The target is the signal recognition particle 19 kDa protein of a Candidatus Bathyarchaeota archaeon, part of the machinery that directs new proteins to membranes. Its site combines a few strand residues with loops rich in lysine, arginine, proline and aromatic side chains.

Target sequence: MRKQNKIVVWPIYFDSTKARGKGRKLPKKFTVPNPKLDEICRVLDKLKLRYEVVADAAYPKMPWRRTGIIYVEKGKKPKLEVLKLIGRKLVEMRGKSGK

The starting design, a 79-residue minibinder: GEPYVEMSDESEEIIALMFLALSREDREVLRRWLIREVYYMMENPSSREERRFRRLLRRLMRILEREGTEALVRELRSQ

The predicted pose of the binder on its target:
Amino acid sequence: MRKQNKIVVWPIYFDSTKARGKGRKLPKKFTVPNPKLDEICRVLDKLKLRYEVVADAAYPKMPWRRTGIIYVEKGKKPKLEVLKLIGRKLVEMRGKSGK
Amino acid sequence: GEPYVEMSDESEEIIALMFLALSREDREVLRRWLIREVYYMMENPSSREERRFRRLLRRLMRILEREGTEALVRELRSQ
Repeated sequence: MRKQNKIVVWPIYFDSTKARGKGRKLPKKFTVPNPKLDEICRVLDKLKLRYEVVADAAYPKMPWRRTGIIYVEKGKKPKLEVLKLIGRKLVEMRGKSGK
Repeated sequence: GEPYVEMSDESEEIIALMFLALSREDREVLRRWLIREVYYMMENPSSREERRFRRLLRRLMRILEREGTEALVRELRSQ
């Protein structure tokens, strides 16, 4: 596989409206309602993480949801730590924008 | 809430890698196949069907790795 030091990130990982078993990967404090692909990309830009986007990819557990997928270079950090970093920044940015 | 199917992390990863490898047109082939499979598993929930799906995904991944995207798409269309 071409993905050493990269991780798959689905927007649903950060979705406070979903149960952990239905796609959410983080405690609710790291999540927002209905996160969008472009919001997560803006977070990654601010965190200066490299990534690739496939905007029309379907989430496998709910494949009628064309959520897109992001392929994020995590470097040496553990996967969970990177996801928490993304989630925390996402929550922060939603709070500032009033969304 | 919204309907969904149980799926292993491995199965999710394989499907994600397929989306990353395919062209835009071919992603629709994968998505349509995936919808049919997920619908079937929702109508027939069992660990037997989950294991069947995992094995199928592993075989499709081997086709992608060994024979490339055209072969994968041909196989998906034959499913």

All structures and binding effects here are computed, and none is measured. Each candidate is built on the incumbent, the best design so far, and compared with it.

## Candidate 1

The binder's Arg24 grazes the target's Asp56, while its Arg27 forms a salt bridge with Asp56 and rests against Val54. Does R24H+R27K leave the target bound more firmly in the prediction?

No, less firmly. His24 hydrogen-bonds to Asp56 and Lys27 keeps the bridge, but the binder's Glu12 loses the target's Tyr59. That more distant loss may outweigh the local gain.

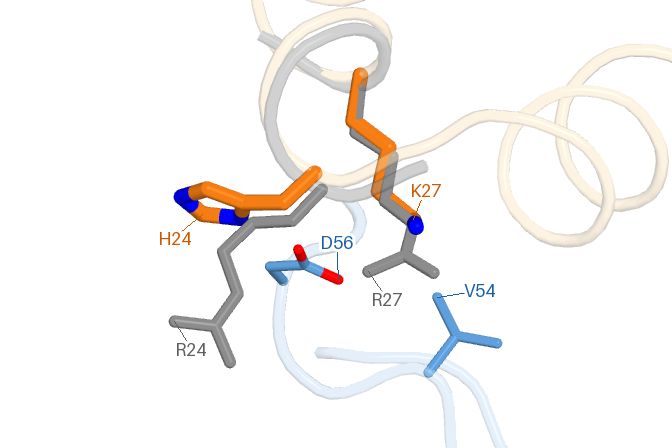
R24H+R27K by the target's Val54 and Asp56, with old side chains gray, new ones orange and target residues blue. Throughout, dashed lines are the polar contacts of just the one model drawn; the discussion ignores those that don't recur across predictions.

## Candidate 2

The binder's Val5 lies against the target's Lys61, their backbones hydrogen-bonded, and Arg27 pairs with the target's Asp56. Is V5D+R27V predicted to favour or disfavour binding?

It disfavours binding. Asp5 pairs with the target's Lys22 instead, Val27 cannot form a salt bridge, and the binder's Glu2 releases the target's Trp64 and Arg65. One new ion pair probably fails to repay these losses.

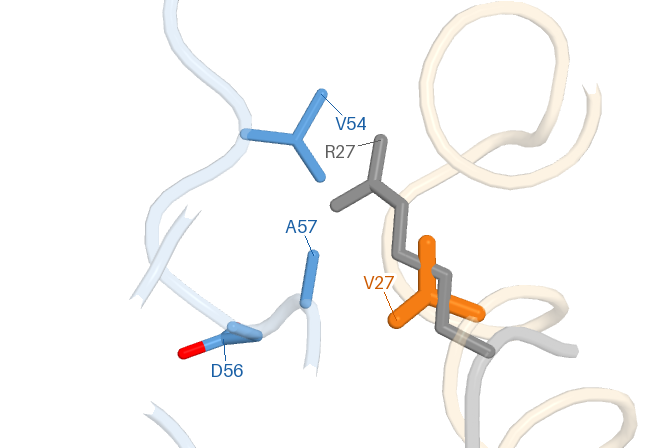
R27V near the target's Val54, Asp56 and Ala57.

## Candidate 3

The binder's Arg31 lies against the target's Ala58 and Arg66, despite sharing the latter's charge. Its Val38 meets the target's Pro63 and Trp64. In which direction does R31E+V38I move predicted binding?

Downward. Glu31 gains a salt bridge to Arg66 but gives up Ala58, and Ile38 keeps only Pro63. Packing may matter more here than matching charges, though either edit could be responsible.

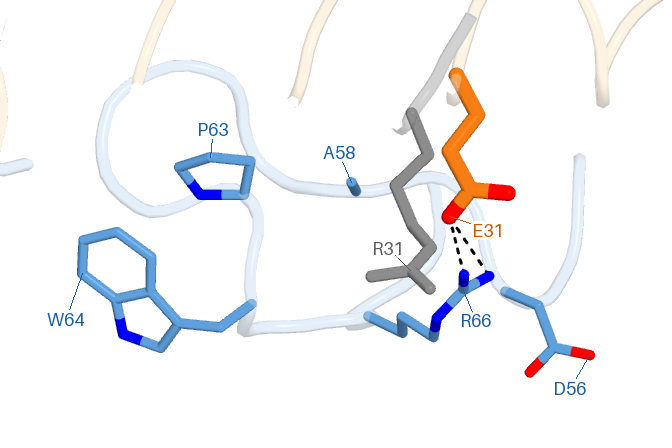
R31E among the target's Asp56, Ala58, Pro63, Trp64 and Arg66.

## Candidate 4

The binder's Glu2 hydrogen-bonds to the target's Trp64 and pairs with Arg65, while Arg24 skims the target's Asp56. Does E2Q+R24H give better predicted affinity than the incumbent has?

No, poorer affinity. His24 again hydrogen-bonds to Asp56, but neutral Gln2 only brushes the target's Met62, and the binder's Val5 loses its backbone bond. The acid may help anchor the binder's N-terminal loop.

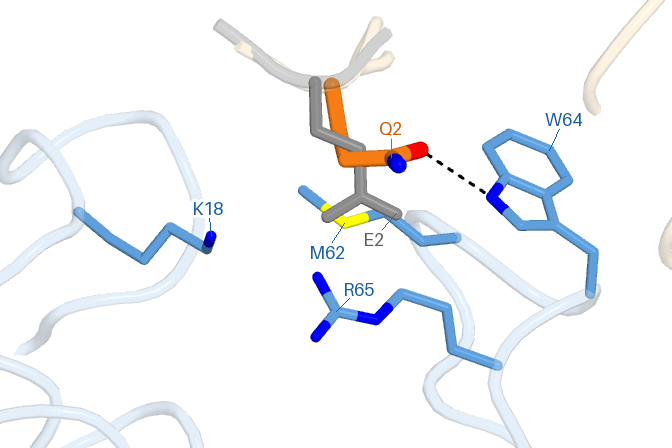
E2Q with the target's Lys18, Met62, Trp64 and Arg65.

## Candidate 5

R31L alone replaces the binder arginine that lies against the target's Ala58 and Arg66. Is the target held more firmly in the model?

No, far less firmly, and the binder cannot be placed reliably. Removing a possible repulsion is not enough. Arginine's long side chain may provide a fit that branched leucine cannot.

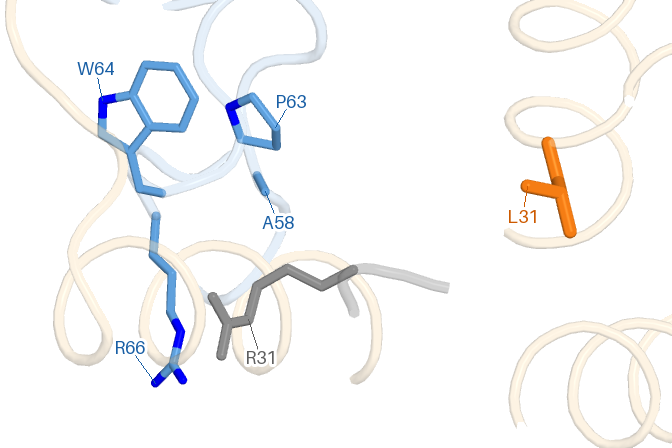
R31L laid onto the earlier design's pose, by the target's Ala58, Pro63, Trp64 and Arg66.

## Candidate 6

The binder's Pro3 sits against the target's Trp64, and its Leu17 touches the target's Met1, Lys3 and Tyr71. Does P3I+L17F favour or disfavour computed binding?

It disfavours binding. Ile3 makes only glancing contacts, and Phe17 exchanges its former partners for the target's Arg2. Proline often fits well against aromatic rings, so both edits plausibly give up useful packing.

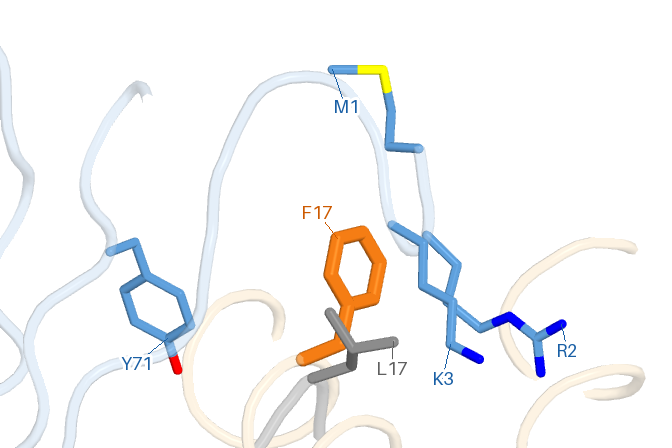
L17F beside the target's Met1, Arg2, Lys3 and Tyr71.

## Candidate 7

The binder's Glu13 just reaches the target's Val8, and Arg31 contacts the target's Ala58 and Arg66. Which way does predicted binding shift with E13L+R31L?

Downward, though less steeply than with R31L alone. Leu31 meets the target's Pro63 and Arg66 but not Ala58. Leu13 still only grazes Val8, so its contacts do not explain the milder decline.

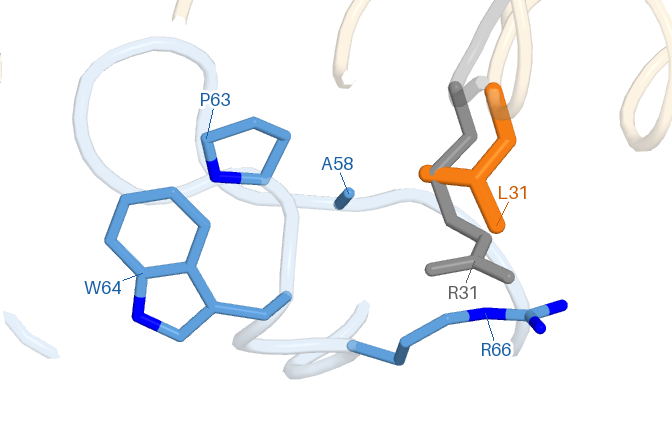
R31L near the target's Ala58, Pro63, Trp64 and Arg66.

## Candidate 8

The binder's Asp9 forms a salt bridge with the target's Lys25, and Leu20 nestles against the target's Val54 and Tyr71. Is D9L+L20D expected to give better affinity?

No, far poorer affinity, with no dependable binding arrangement. One edit removes an ion pair and the other puts charge against a nonpolar patch, and either could do the damage.

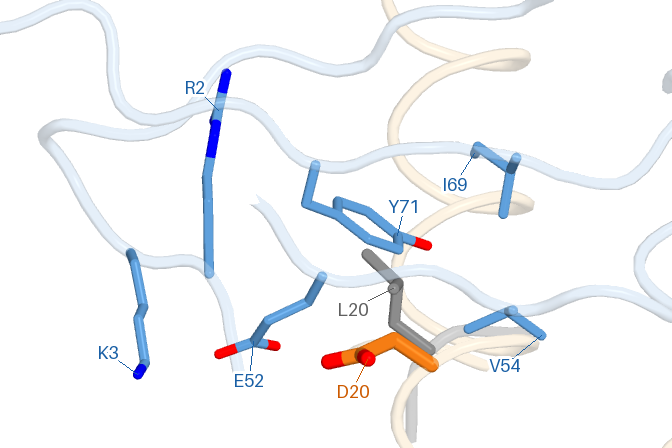
L20D with the target's Arg2, Lys3, Glu52, Val54, Ile69 and Tyr71.

## Candidate 9

The binder's Glu2 holds the target's Trp64 and Arg65, while Tyr4 lies against the target's Lys22, Lys61 and Met62. Does E2S+Y4R make for a firmer predicted grip?

No, a looser one. Ser2 and Arg4 reach only Lys22, and the binder's Val5 loses its backbone bond. Losing an acid and adding a base probably suits this positively charged region poorly.

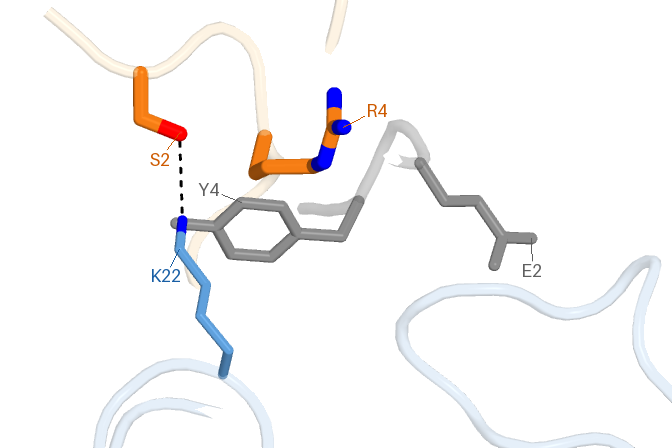
E2S+Y4R near the target's Lys22, with the old binder laid onto the new pose.

## Candidate 10

The binder's Leu20 touches the target's Val54 and Tyr71, and Arg27 bridges to the target's Asp56. Does the model find L20F+R27W favourable or unfavourable for binding?

Unfavourable. Phe20 spreads onto the target's Glu52, Ile69 and Ile70, while Trp27 keeps Val54 but loses the bridge. Broader contact apparently cannot make up for the lost charge pair or the added bulk.

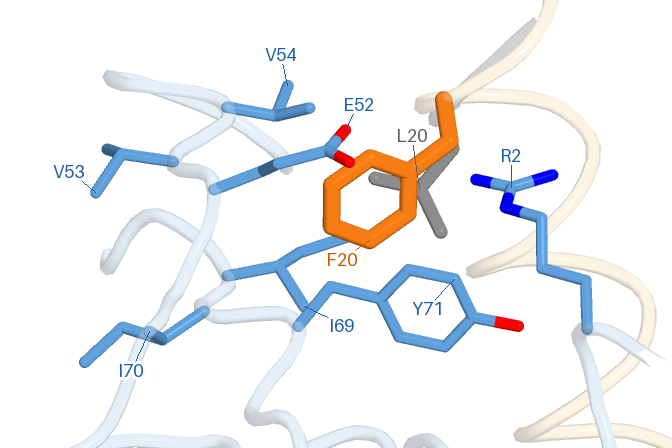
L20F against the target's Arg2, Glu52, Val53, Val54, Ile69, Ile70 and Tyr71.

## Candidate 11

The binder's Met18 and Ala21, both in its first helix, make no consistent contact with the target. What is the direction of any predicted change in binding with M18I+A21E?

Upward, and this candidate becomes the incumbent. Ile18 stays out of the interface and Glu21 merely brushes the target's Met1. However, the backbones of the binder's Ala16 and Leu20 gain hydrogen bonds to the target's Tyr71, while some packing with Trp10 and Val54 is lost. The helix may sit better, but those bonds also appeared in candidate 3, so they are not a full explanation.

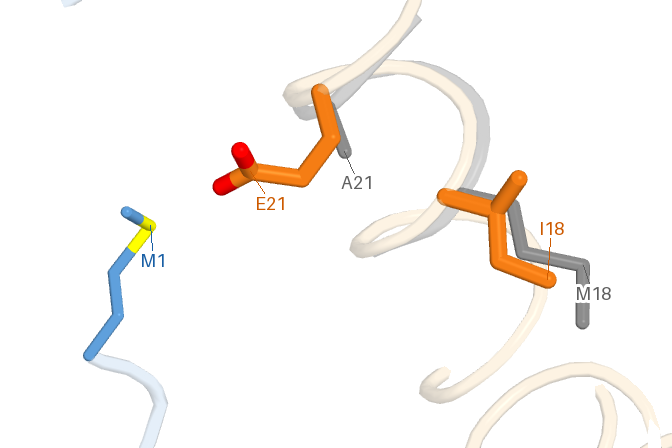
M18I+A21E with the target's Met1.

## Candidate 12

The binder's Ala16 rests against the target's Val8, and its backbone hydrogen-bonds to the target's Tyr71. Does A16L improve on the incumbent's predicted affinity?

No, affinity is far poorer, and the model finds no convincing placement. The helix runs close to the target here, probably leaving too little room for leucine.

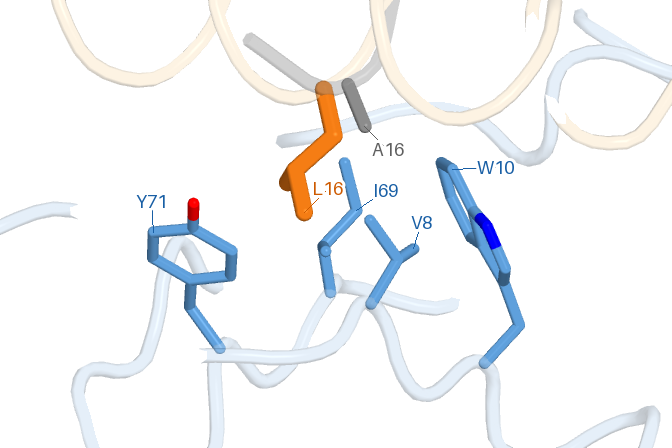
A16L among the target's Val8, Trp10, Ile69 and Tyr71.

## Candidate 13

D9W replaces the binder aspartate that pairs with the target's Lys25. Is the target predicted to be bound more firmly?

No, far less firmly. Trp9 lies against the target's Lys79 and the salt bridge is gone. With no second edit involved, this suggests that a small acid suits the position much better than a large ring.

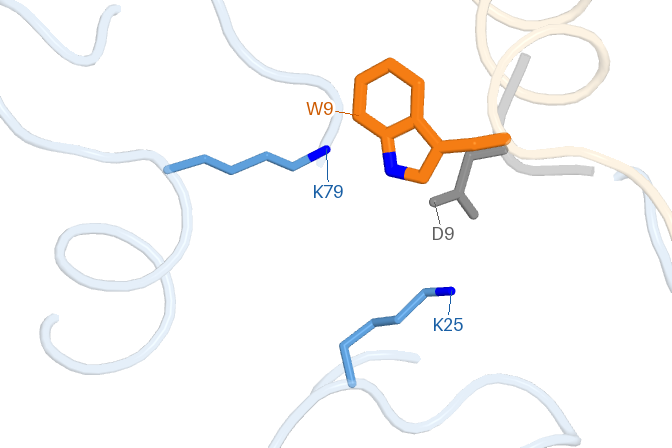
D9W with the target's Lys25 and Lys79.

## Candidate 14

In the incumbent, the binder's Tyr4 touches the target's Lys22 and Met62, and Arg31 meets the target's Ala58 and Arg66. Does Y4F+R31E help or hinder predicted binding?

It hinders binding. Phe4 keeps both contacts and adds the target's Lys61. Glu31 pairs with Arg66 but loses Ala58 and approaches the target's negative Asp56. With opposite charges flanking this position, reversing its charge may simply swap one repulsion for another.

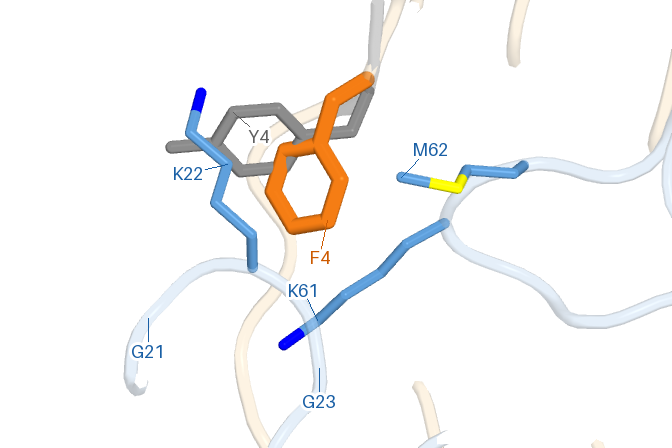
Y4F by the target's Gly21, Lys22, Gly23, Lys61 and Met62.

## Candidate 15

The binder's Arg24 lightly touches the target's Asp56, and Arg31 lies along the target's Ala58 and Arg66. Which way does R24K+R31V send computed binding?

Sharply downward, with no trustworthy bound structure. Short, branched valine probably cannot replace the reach of Arg31, in keeping with R31L, although Lys24 may contribute.

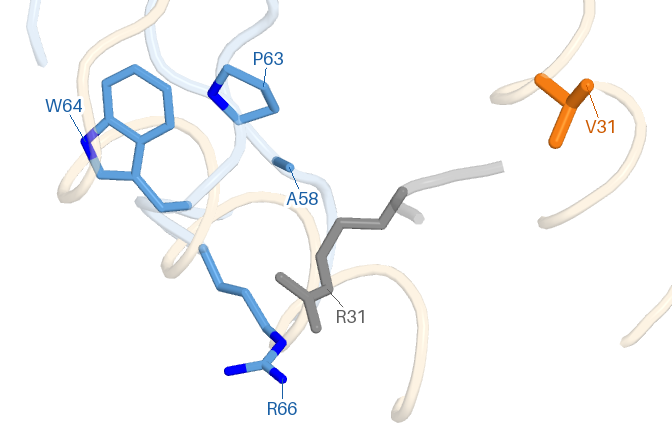
R31V laid onto the earlier design's pose, by the target's Ala58, Pro63, Trp64 and Arg66.

## Candidate 16

The binder's Glu2 now pairs with the target's Lys18 and Arg65 and hydrogen-bonds to Trp64. Its Ala16 sits against the target's Val8 and bonds through its backbone to Tyr71. Does E2A+A16M bring better modelled affinity?

No, far poorer affinity, and the binder's position becomes uncertain. Crowding at position 16 would fit the A16L result, but the loss of Glu2 may also count.

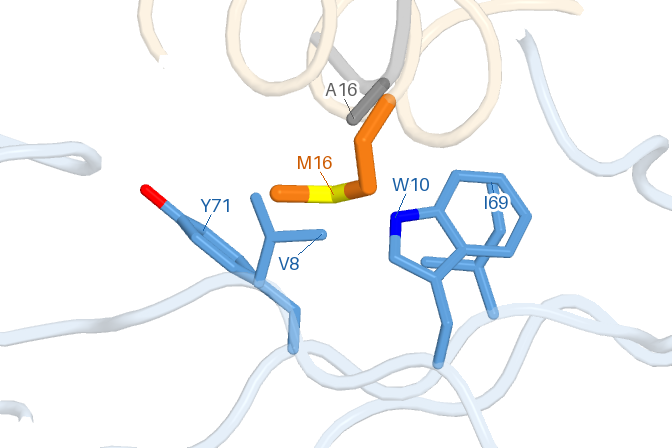
A16M among the target's Val8, Trp10, Ile69 and Tyr71.

## Candidate 17

The binder's Phe19 lies against the target's Ala57 and Ala58. Does F19M leave the target more firmly bound in the prediction?

Yes, more firmly, and it joins M18I+A21E in the new incumbent. Met19 contacts the target's Trp10 instead, and the binder's Arg31 gains a hydrogen bond to the backbone of the target's Pro63. A flexible nonpolar chain probably fits this space better than a rigid ring.

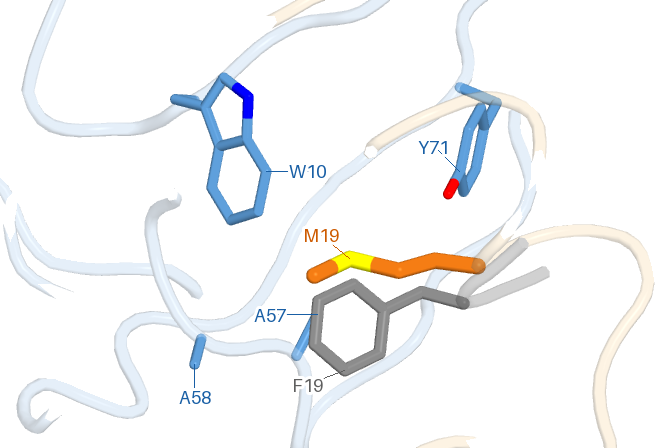
F19M with the target's Trp10, Ala57, Ala58 and Tyr71.

## Candidate 18

The binder's Glu13 skims the target's Val8 and Lys79, and Ile15 touches the target's Pro60. Is E13M+I15A predicted to favour or disfavour binding?

It favours binding, and both edits are kept. Met13 settles against Val8, and Ala15 retains Pro60. The binder's Ala16, Met19 and Leu20 gain the target's Trp10, Ala58 and Ile69 respectively, although the backbone-mediated bonds to Tyr71 and Lys61 disappear. Better nonpolar packing along the helix is the likely reason, but neither edit can be credited alone.

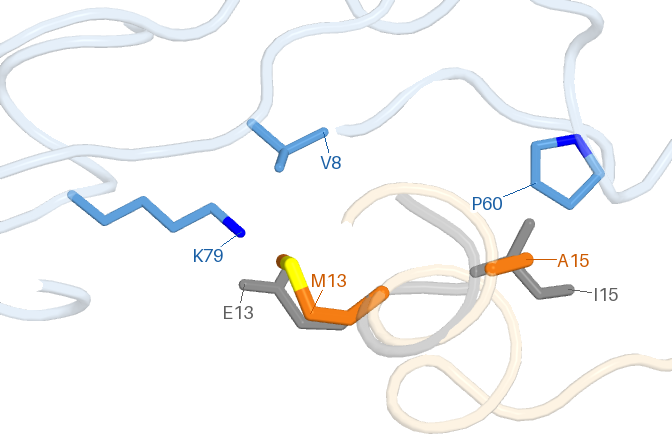
E13M+I15A with the target's Val8, Pro60 and Lys79.

## What the predictions favour

Candidate 18 is the best design overall, carrying E13M+I15A+M18I+F19M+A21E. It is predicted to bind far better than the starting design, with a confidently modelled interface.

Final sequence: GEPYVEMSDESEMIAALIMLELSREDREVLRRWLIREVYYMMENPSSREERRFRRLLRRLMRILEREGTEALVRELRSQ

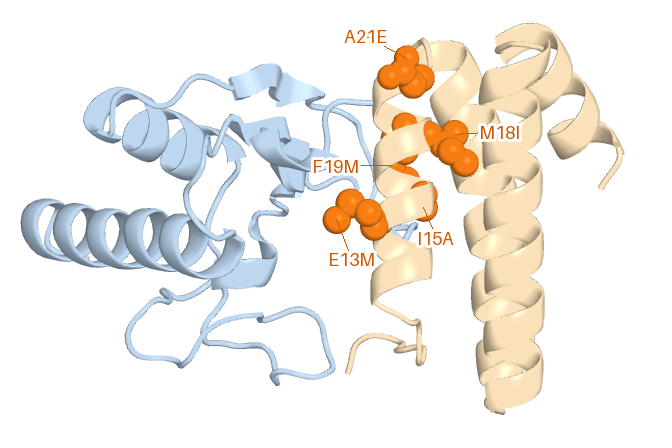
The whole final complex, with the target pale blue, the binder pale orange and side chains that differ from the start as orange spheres.

The predictions favour a closely fitted, nonpolar face on the binder's first helix, covering the target's Val8, Trp10, Ala57, Ala58, Pro60, Ile69 and Tyr71. That face has small alanine at binder position 16, flexible methionine at 19 and leucine at 20, with Met13 and Ala15 supported as a pair. In the second helix, Leu34, Ile35, Val38 and Met42 cover the target's Pro63 and Trp64, though only Val38 is tested.

Around this core, the favoured designs keep binder acids facing target bases: Glu2 with Arg65, Asp9 with Lys25, and the untested Glu12 with Lys61 and Glu28 with Arg66. They also keep the binder's Arg27 beside the target's Asp56, and Arg31 against Ala58 despite the nearby Arg66.

The clearest things to avoid, each seen in a single edit, are bulk at binder position 16, a large ring in place of Asp9 and leucine in place of Arg31. Paired edits also caution against charge at position 20, loss of Arg27 and disruption of the N-terminal loop. On this target, an extra contact or salt bridge does not by itself mean better predicted binding.